An isoleucine in a surface loop is the landmark of this site, with a second isoleucine next to it and a patch of beta strands alongside. The target is an inhibitor I9 domain-containing protein from unclassified Caldilineaceae, possibly just one domain of it, and the binder is an 89-residue helical minibinder. All structures and binding effects here are a prediction model's presumably reasonable guesses, not measurements.

Target sequence: MSNEGHKKIPLALQRRIEGAPGETVYLLLHVSETGPAQIAAIERAGYVVRHETSIIPCYAVSGPARGLQALAEEAWLDRVEEDGTVQTMKQ

Starting binder: MSVKELVREIKRRIREILEEMKRGGRERAERYLRKFEELLNELKEKKRRYGFENEKEVNDVEFVIYLMMNMVKRGFNEERLEEYIKDLQ

The two are predicted to dock like this:
């Protein structure tokens, strides 16, 4: 993963990729724009798109932690965070 | 009330909370979380009242409220708040 890719991903999440690359993670992908090309790249990285909104361009996804290595190189990916909403959406 | 009117109203109220966050800073996080929780509950009630449970625009703005709550929990700065306010115009 490039130096630029590391800036998009929180250190804690980088450590999870290194320690458990096959672990399922739930992520929010903040993007410069949404569209079919972004969805295709997300799915190629092994993620399922759980939600998409263009109001604040963002994808909620789940899949293996290692998939972020490829997505971090995409120019349209601005930053990644862990999705804390999964637990609150059980209601 | 229409879907469009509801979405516009919810976006406005989200922006108002974001503006308050710019003024108050991170030390008031519990206050902001409570405001977003109240807004979320109001939206859920209106979805039920008006039958908007399957309207994508309404569900999208509901997801934005969850994003804001996640941001408050994770931390924010003025630059991030300005970006979201712009996105919600």

The binder's third helix lies across the strands, while helices 1 and 4 reach the target's loop at Ile55 and Ile56. Every replacement is made in the binder and compared with the template, meaning the best design so far.

## Trial 1: Leu88 to Thr

Leu88, on binder helix 4, only grazes target Ile55. Leu88 to Thr is expected to leave binding as is, so the template stays. Threonine makes the same marginal contact, and binder Asp87 now rests against target Ile56. The leucine seems to contribute little here.

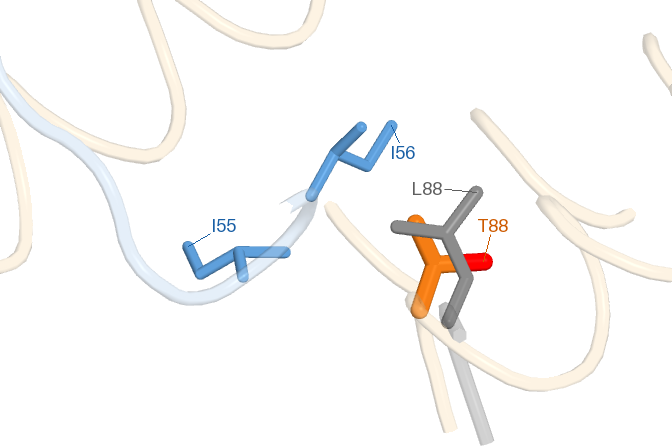
Leu88 to Thr, with the old side chain in gray, the new one in orange, and target Ile55 and Ile56 in blue. In every panel, a dashed line is a polar contact in that particular model; the description keeps to bonds found in a majority of the models.

## Trial 2: Val61 to Ile

Val61, on helix 3, also just brushes target Ile55. Swap in isoleucine and the binder is predicted to bind much like the template, so valine stays. The longer side chain does pack against Ile55, but binder Lys11 loses its contact there, which may cancel the benefit.

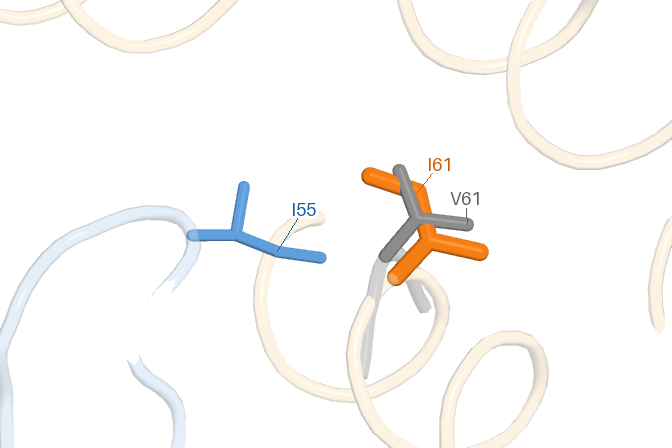
Val61 to Ile beside target Ile55.

## Trial 3: Asp60 to His, Tyr66 to Val, Arg74 to Gln

On helix 3, Asp60 hydrogen-bonds to target His51 and touches Thr53. Tyr66 lies against target Thr85, Thr88 and Met89, and Arg74 skims target Glu81, Glu82 and Gly84. The predicted outcome is a large loss of affinity, and the set is dropped. No reliable binding pose emerges, and the blame cannot be assigned to any one replacement.

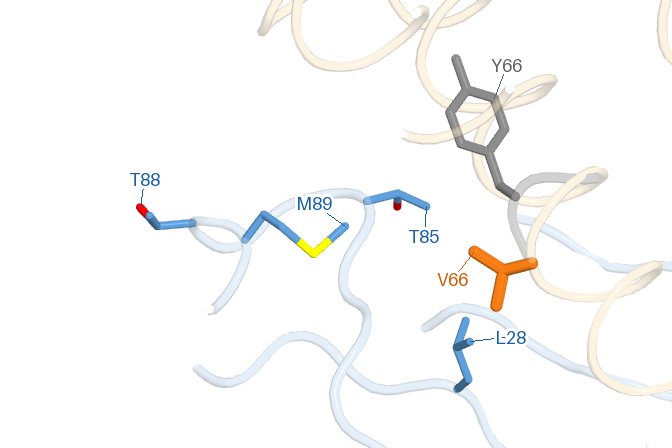
Tyr66 to Val near target Leu28, Thr85, Thr88 and Met89.

## Trial 4: Arg80 to Lys

Arg80, on helix 4, sits close to another positive charge, target Arg79. My read on the prediction for lysine is a probable loss in affinity, so arginine stays. Lysine faces the same like charge, and the contacts do not explain the difference.

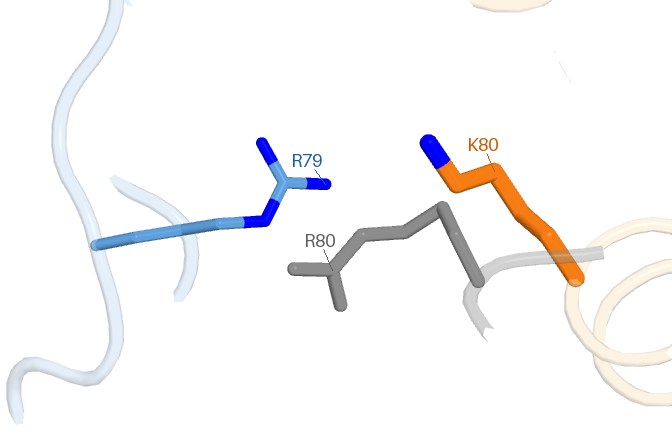
Arg80 to Lys opposite target Arg79.

## Trial 5: Phe63 to Arg

Phe63, on helix 3, packs against the target's strands at His51, Thr53 and Ala60. For arginine, the computed call is weaker binding than the template, which stands. Only the His51 contact survives. A flexible, charged side chain is probably a poor substitute for a flat ring on this partly nonpolar surface.

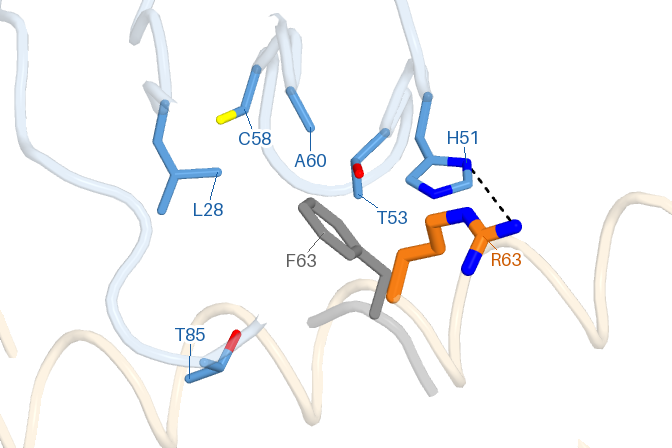
Phe63 to Arg among target Leu28, His51, Thr53, Cys58 and Ala60.

## Trial 6: Lys11 to Tyr, Phe63 to Asn, Arg80 to Trp

Lys11, on helix 1, touches target Ile55, Phe63 covers the strands, and Arg80 neighbors target Arg79. With these replacements, predicted binding goes down sharply, and none is kept. The variant cannot be placed with confidence. Losing the Phe63 ring is a plausible contributor, but this trial does not isolate it.

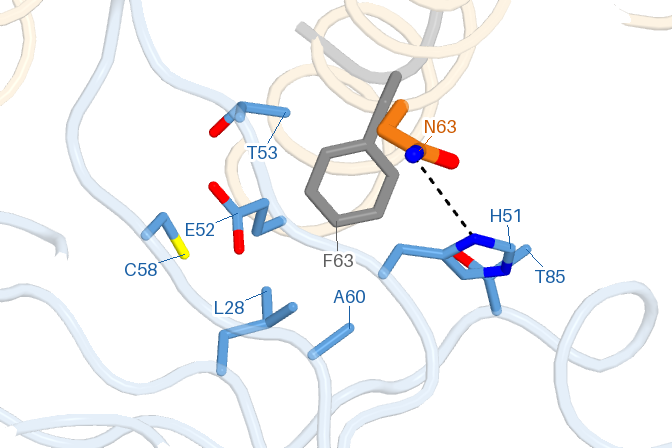
Phe63 to Asn with target His51, Glu52, Thr53 and Ala60.

## Trial 7: Leu67 to Ile

Leu67, on helix 3, touches target Leu28, Ile56 and Cys58. Leu67 to Ile is expected to improve binding, and the variant becomes the template. Isoleucine keeps only the Cys58 contact, but its binder neighbors gain: Val61 meets target Ile55, Phe63 meets target Glu52, and Asn70 meets target Leu28. Branching nearer the backbone may let the whole helix settle more snugly.

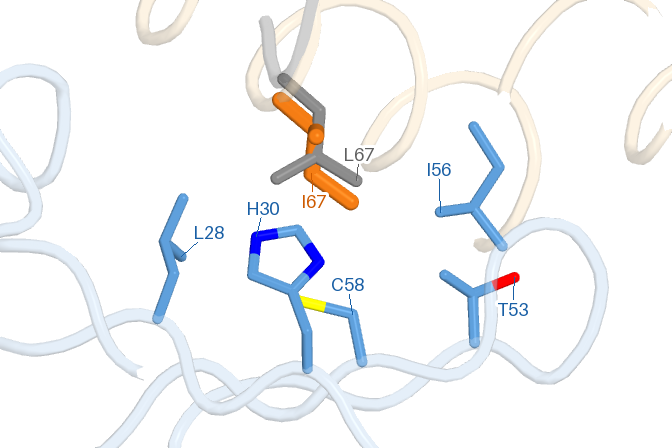
Leu67 to Ile near target Leu28, Ile56 and Cys58.

## Trial 8: Arg80 to Asp

In this template, Arg80 packs against target Arg79 despite their like charges. Put in aspartate and the design ends up a weaker binder in the model, so arginine remains. Aspartate finds no lasting contact, and binder Val61 slips off target Ile55. The opposite charge looks attractive on paper, but the side chain is probably too short to use it.

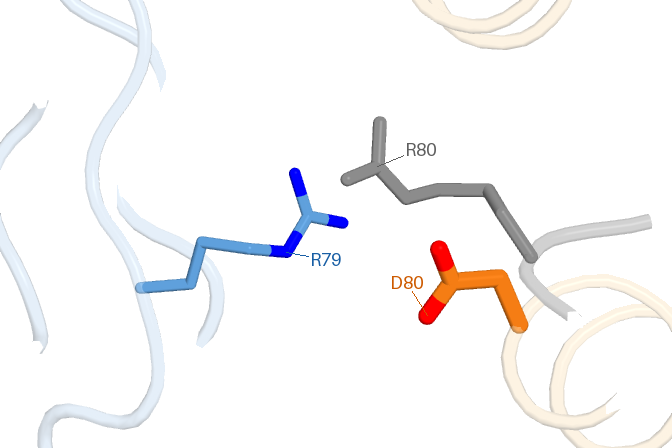
Arg80 to Asp opposite target Arg79.

## Trial 9: Asn70 to Gly

Asn70, on helix 3, hydrogen-bonds to target Glu81 and the backbone of Glu82 and Gly84, while touching Leu28 and Thr85. The predicted outcome for glycine is a loss of affinity, and it is discarded.

Glycine makes no stable contact. Binder Lys56 and Asp60 gain hydrogen bonds, but Val61 and Phe63 lose packing. The missing amide network is the likely cause, perhaps compounded by glycine's tendency to loosen helices.

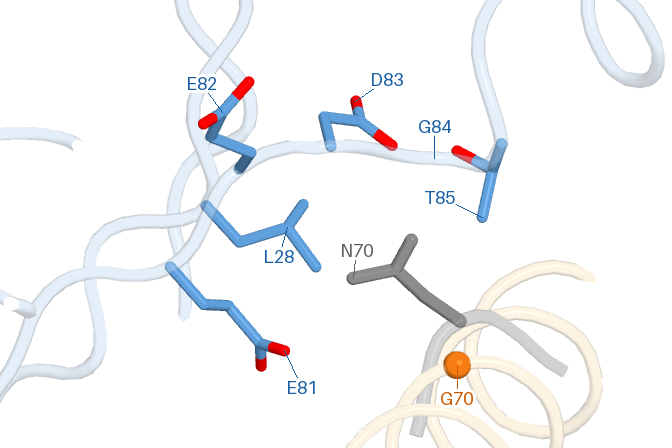
Asn70 to Gly beside target Leu28 and Glu81 through Thr85.

## Trial 10: Asp60 to Asn, Arg74 to Ser, Leu88 to Glu

Asp60 now rests on target Thr53, Arg74 forms a salt bridge with target Glu82, and Leu88 touches target Ile56. I read this prediction as probably a large loss in affinity, leaving the template unchanged. There is no trustworthy pose to inspect. Removing the salt bridge and putting a charge beside an isoleucine could both matter, but the effects cannot be separated.

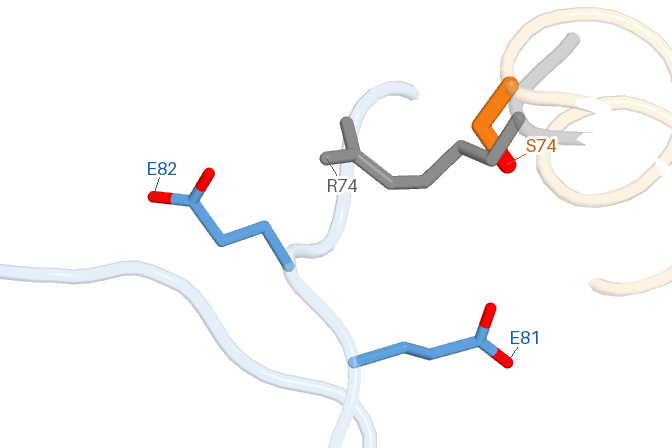
Arg74 to Ser near target Glu81 and Glu82, with the variant overlaid on the template's pose.

## Trial 11: Phe63 to Tyr

Phe63 now contacts target Leu28, His51 through Thr53, Cys58 through Ala60, and Met89. With tyrosine, the computed call is essentially unchanged binding, so phenylalanine stays.

Tyrosine retains target His51, Ala60 and Met89 and hydrogen-bonds to Asp83 and Thr85. Elsewhere, binder Asp60 and Lys73 gain hydrogen bonds while Lys11 and Asn70 lose packing. It looks like an even trade of packing for polar contacts.

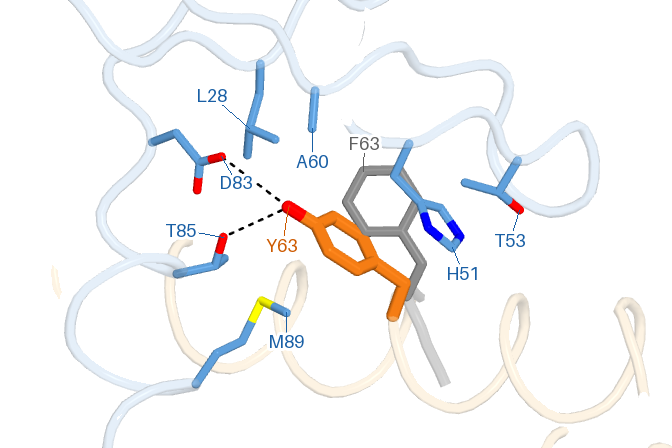
Phe63 to Tyr among target His51, Ala60, Asp83, Thr85 and Met89.

## Trial 12: Asn70 to Tyr

Asn70 bonds to target Glu81 and the backbone just beyond it. With tyrosine there, modelled binding goes down, and asparagine is retained. The ring lies on target Gly84 and Thr85 and a bond to the Glu82 backbone persists, but those to Glu81 and Gly84 vanish. Binder Phe63 also loses packing, although Lys56 and Asp87 gain contacts. Bulk apparently cannot replace a compact, well-placed amide.

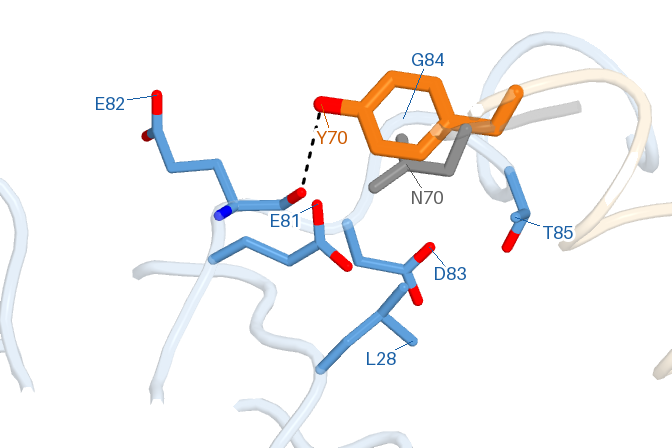
Asn70 to Tyr beside target Glu81, Glu82, Gly84 and Thr85.

## Trial 13: Tyr84 to Leu

Tyr84, on helix 4, packs against target Ile56 and hydrogen-bonds to Arg79. Tyr84 to Leu is expected to weaken binding and is not kept. Leucine still reaches Ile56 but has no hydroxyl for Arg79, and binder Val61 loses target Ile55. The position seems to use both the ring and its polar tip.

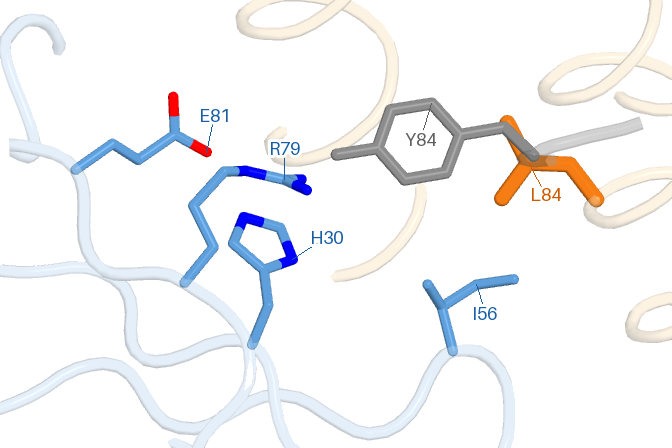
Tyr84 to Leu near target His30, Ile56, Arg79 and Glu81.

## Trial 14: Asp60 to Gln

Asp60 only leans on target Thr53 in this template. Swap in glutamine and the design ends up a stronger predicted binder, making it the new template.

Gln60 still touches target Thr53, bonds to it through its own backbone, and hydrogen-bonds to the side chain and backbone of Ser54. Binder Val64 also gains contact with Thr53. The extra reach, and an amide that both donates and accepts hydrogen bonds, probably suit the start of this loop.

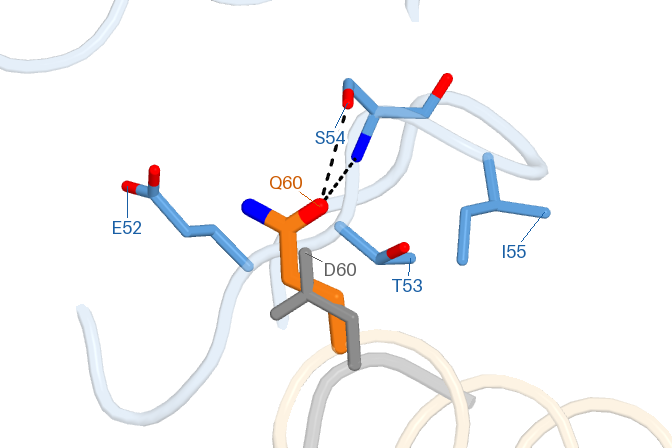
Asp60 to Gln beside target Glu52, Thr53, Ser54 and Ile55.

## Trial 15: Gln60 to Leu

Gln60 ties helix 3 to target Thr53 and Ser54. The predicted outcome for leucine is a large loss of affinity, so glutamine stays. No dependable pose is found. Leucine is roughly as big but its side chain cannot hydrogen-bond, which suggests that polarity matters here.

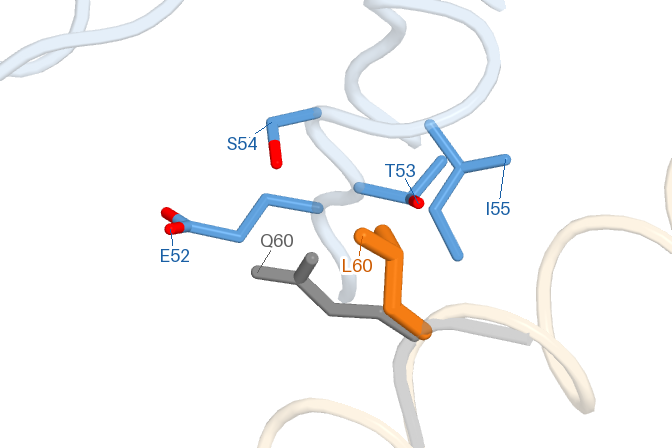
Gln60 to Leu near target Thr53 and Ser54, with the variant overlaid on the template's pose.

## Trial 16: Asp87 to Glu

Asp87, on helix 4, hardly reaches target Ile55 and Ile56. My read on the modelled glutamate is probably no real difference, and the template holds. The longer side chain does pack against Ile56, but that contact seems to be worth little.

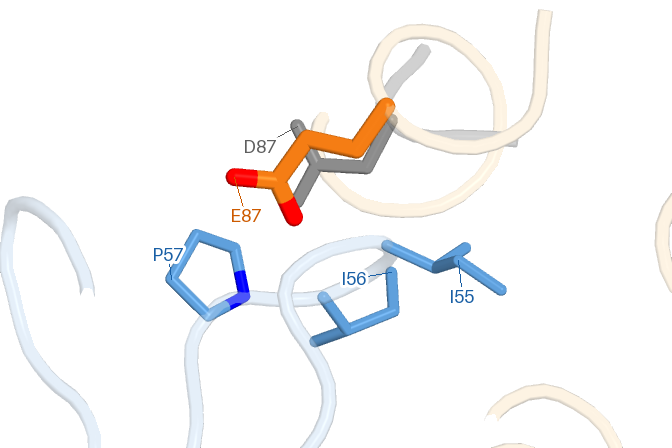
Asp87 to Glu beside target Ile55, Ile56 and Pro57.

## Trial 17: Tyr66 to His, Arg74 to Gln, Asp87 to His

Tyr66 packs against target Thr88 and Met89 and bonds to the Thr88 backbone. Arg74 touches target Glu82 and bonds to its backbone, while Asp87 skirts the isoleucine loop. The computed call is improved binding, and all three replacements enter the template.

His66 keeps the packing and hydrogen-bonds to target Thr88, Gln74 keeps the backbone bond, and His87 packs against target Ile56. Any of these could contribute. Arg74 to Gln was also in trial 3, so a set that fares badly does not condemn every member.

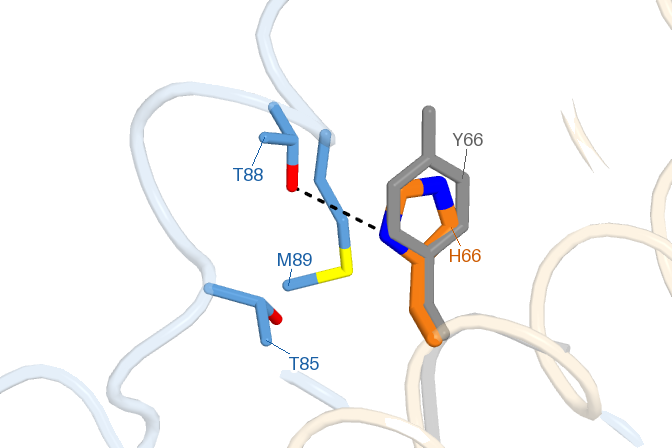
Tyr66 to His beside target Thr85, Thr88 and Met89.

## Trial 18: Lys11 to Trp, Lys73 to Glu, Arg80 to Lys

Lys11 rests on target Ile55, Lys73 on helix 3 grazes target Gly84 and Thr85, and Arg80 lies against target Arg79. Predicted binding goes down steeply, and the set is rejected.

Trp11 still touches target Ile55, Glu73 meets target Thr85, and binder His66 gains target Asp83. However, Lys80 no longer packs against Arg79, and binder Val61 leaves Ile55. Binder Gln60 trades its backbone bond to target Thr53 for a side-chain one and loses its bond to the Ser54 side chain. Lys80 was unfavorable alone and may explain part of the drop.

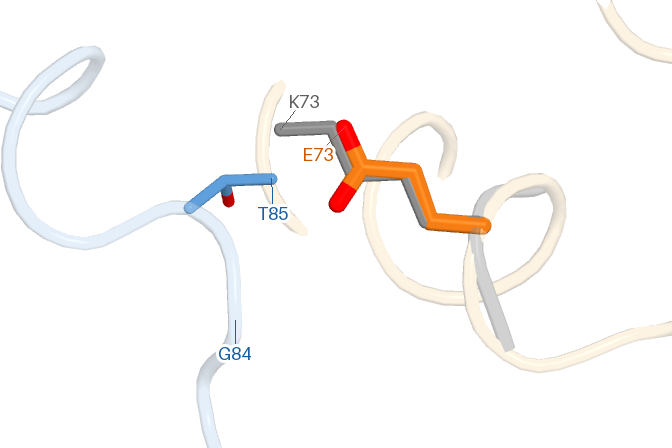
Lys73 to Glu beside target Gly84 and Thr85.

## The resulting design

The best design is the one from trial 17, predicted to bind far better than the start. It carries Asp60 to Gln, Tyr66 to His, Leu67 to Ile, Arg74 to Gln and Asp87 to His.

Final binder: MSVKELVREIKRRIREILEEMKRGGRERAERYLRKFEELLNELKEKKRRYGFENEKEVNQVEFVIHIMMNMVKQGFNEERLEEYIKHLQ

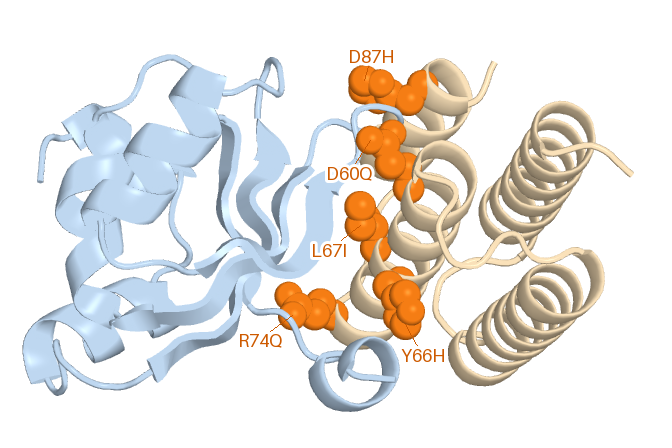
The final complex, with the target in pale blue, the binder in pale orange, and side chains that differ from the start as orange spheres.

## What this target wants

The predictions favor a helix with a nonpolar middle and an amide anchor on either side. In the middle, binder position 63 needs an aromatic ring over the target's strands, either Phe or Tyr, and position 67 prefers Ile to Leu against target Cys58. The anchors are Gln60, bonding to target Thr53 and Ser54, and Asn70, bonding to target Glu81 and the nearby backbone.

On helix 4, the predictions favor Tyr84 bridging target Ile56 and Arg79, and Arg80 alongside that same arginine despite the like charge. Binder His66, Gln74 and His87 are supported only as a group. Modest single replacements at binder positions 61, 87 and 88, around the isoleucine loop, make little predicted difference.

The predictions argue against leucine at binder position 60 or 84, arginine at 63, glycine or tyrosine at 70, and lysine or aspartate at 80. They favor keeping the central ring and both amide anchors seated over adding contacts at the rim.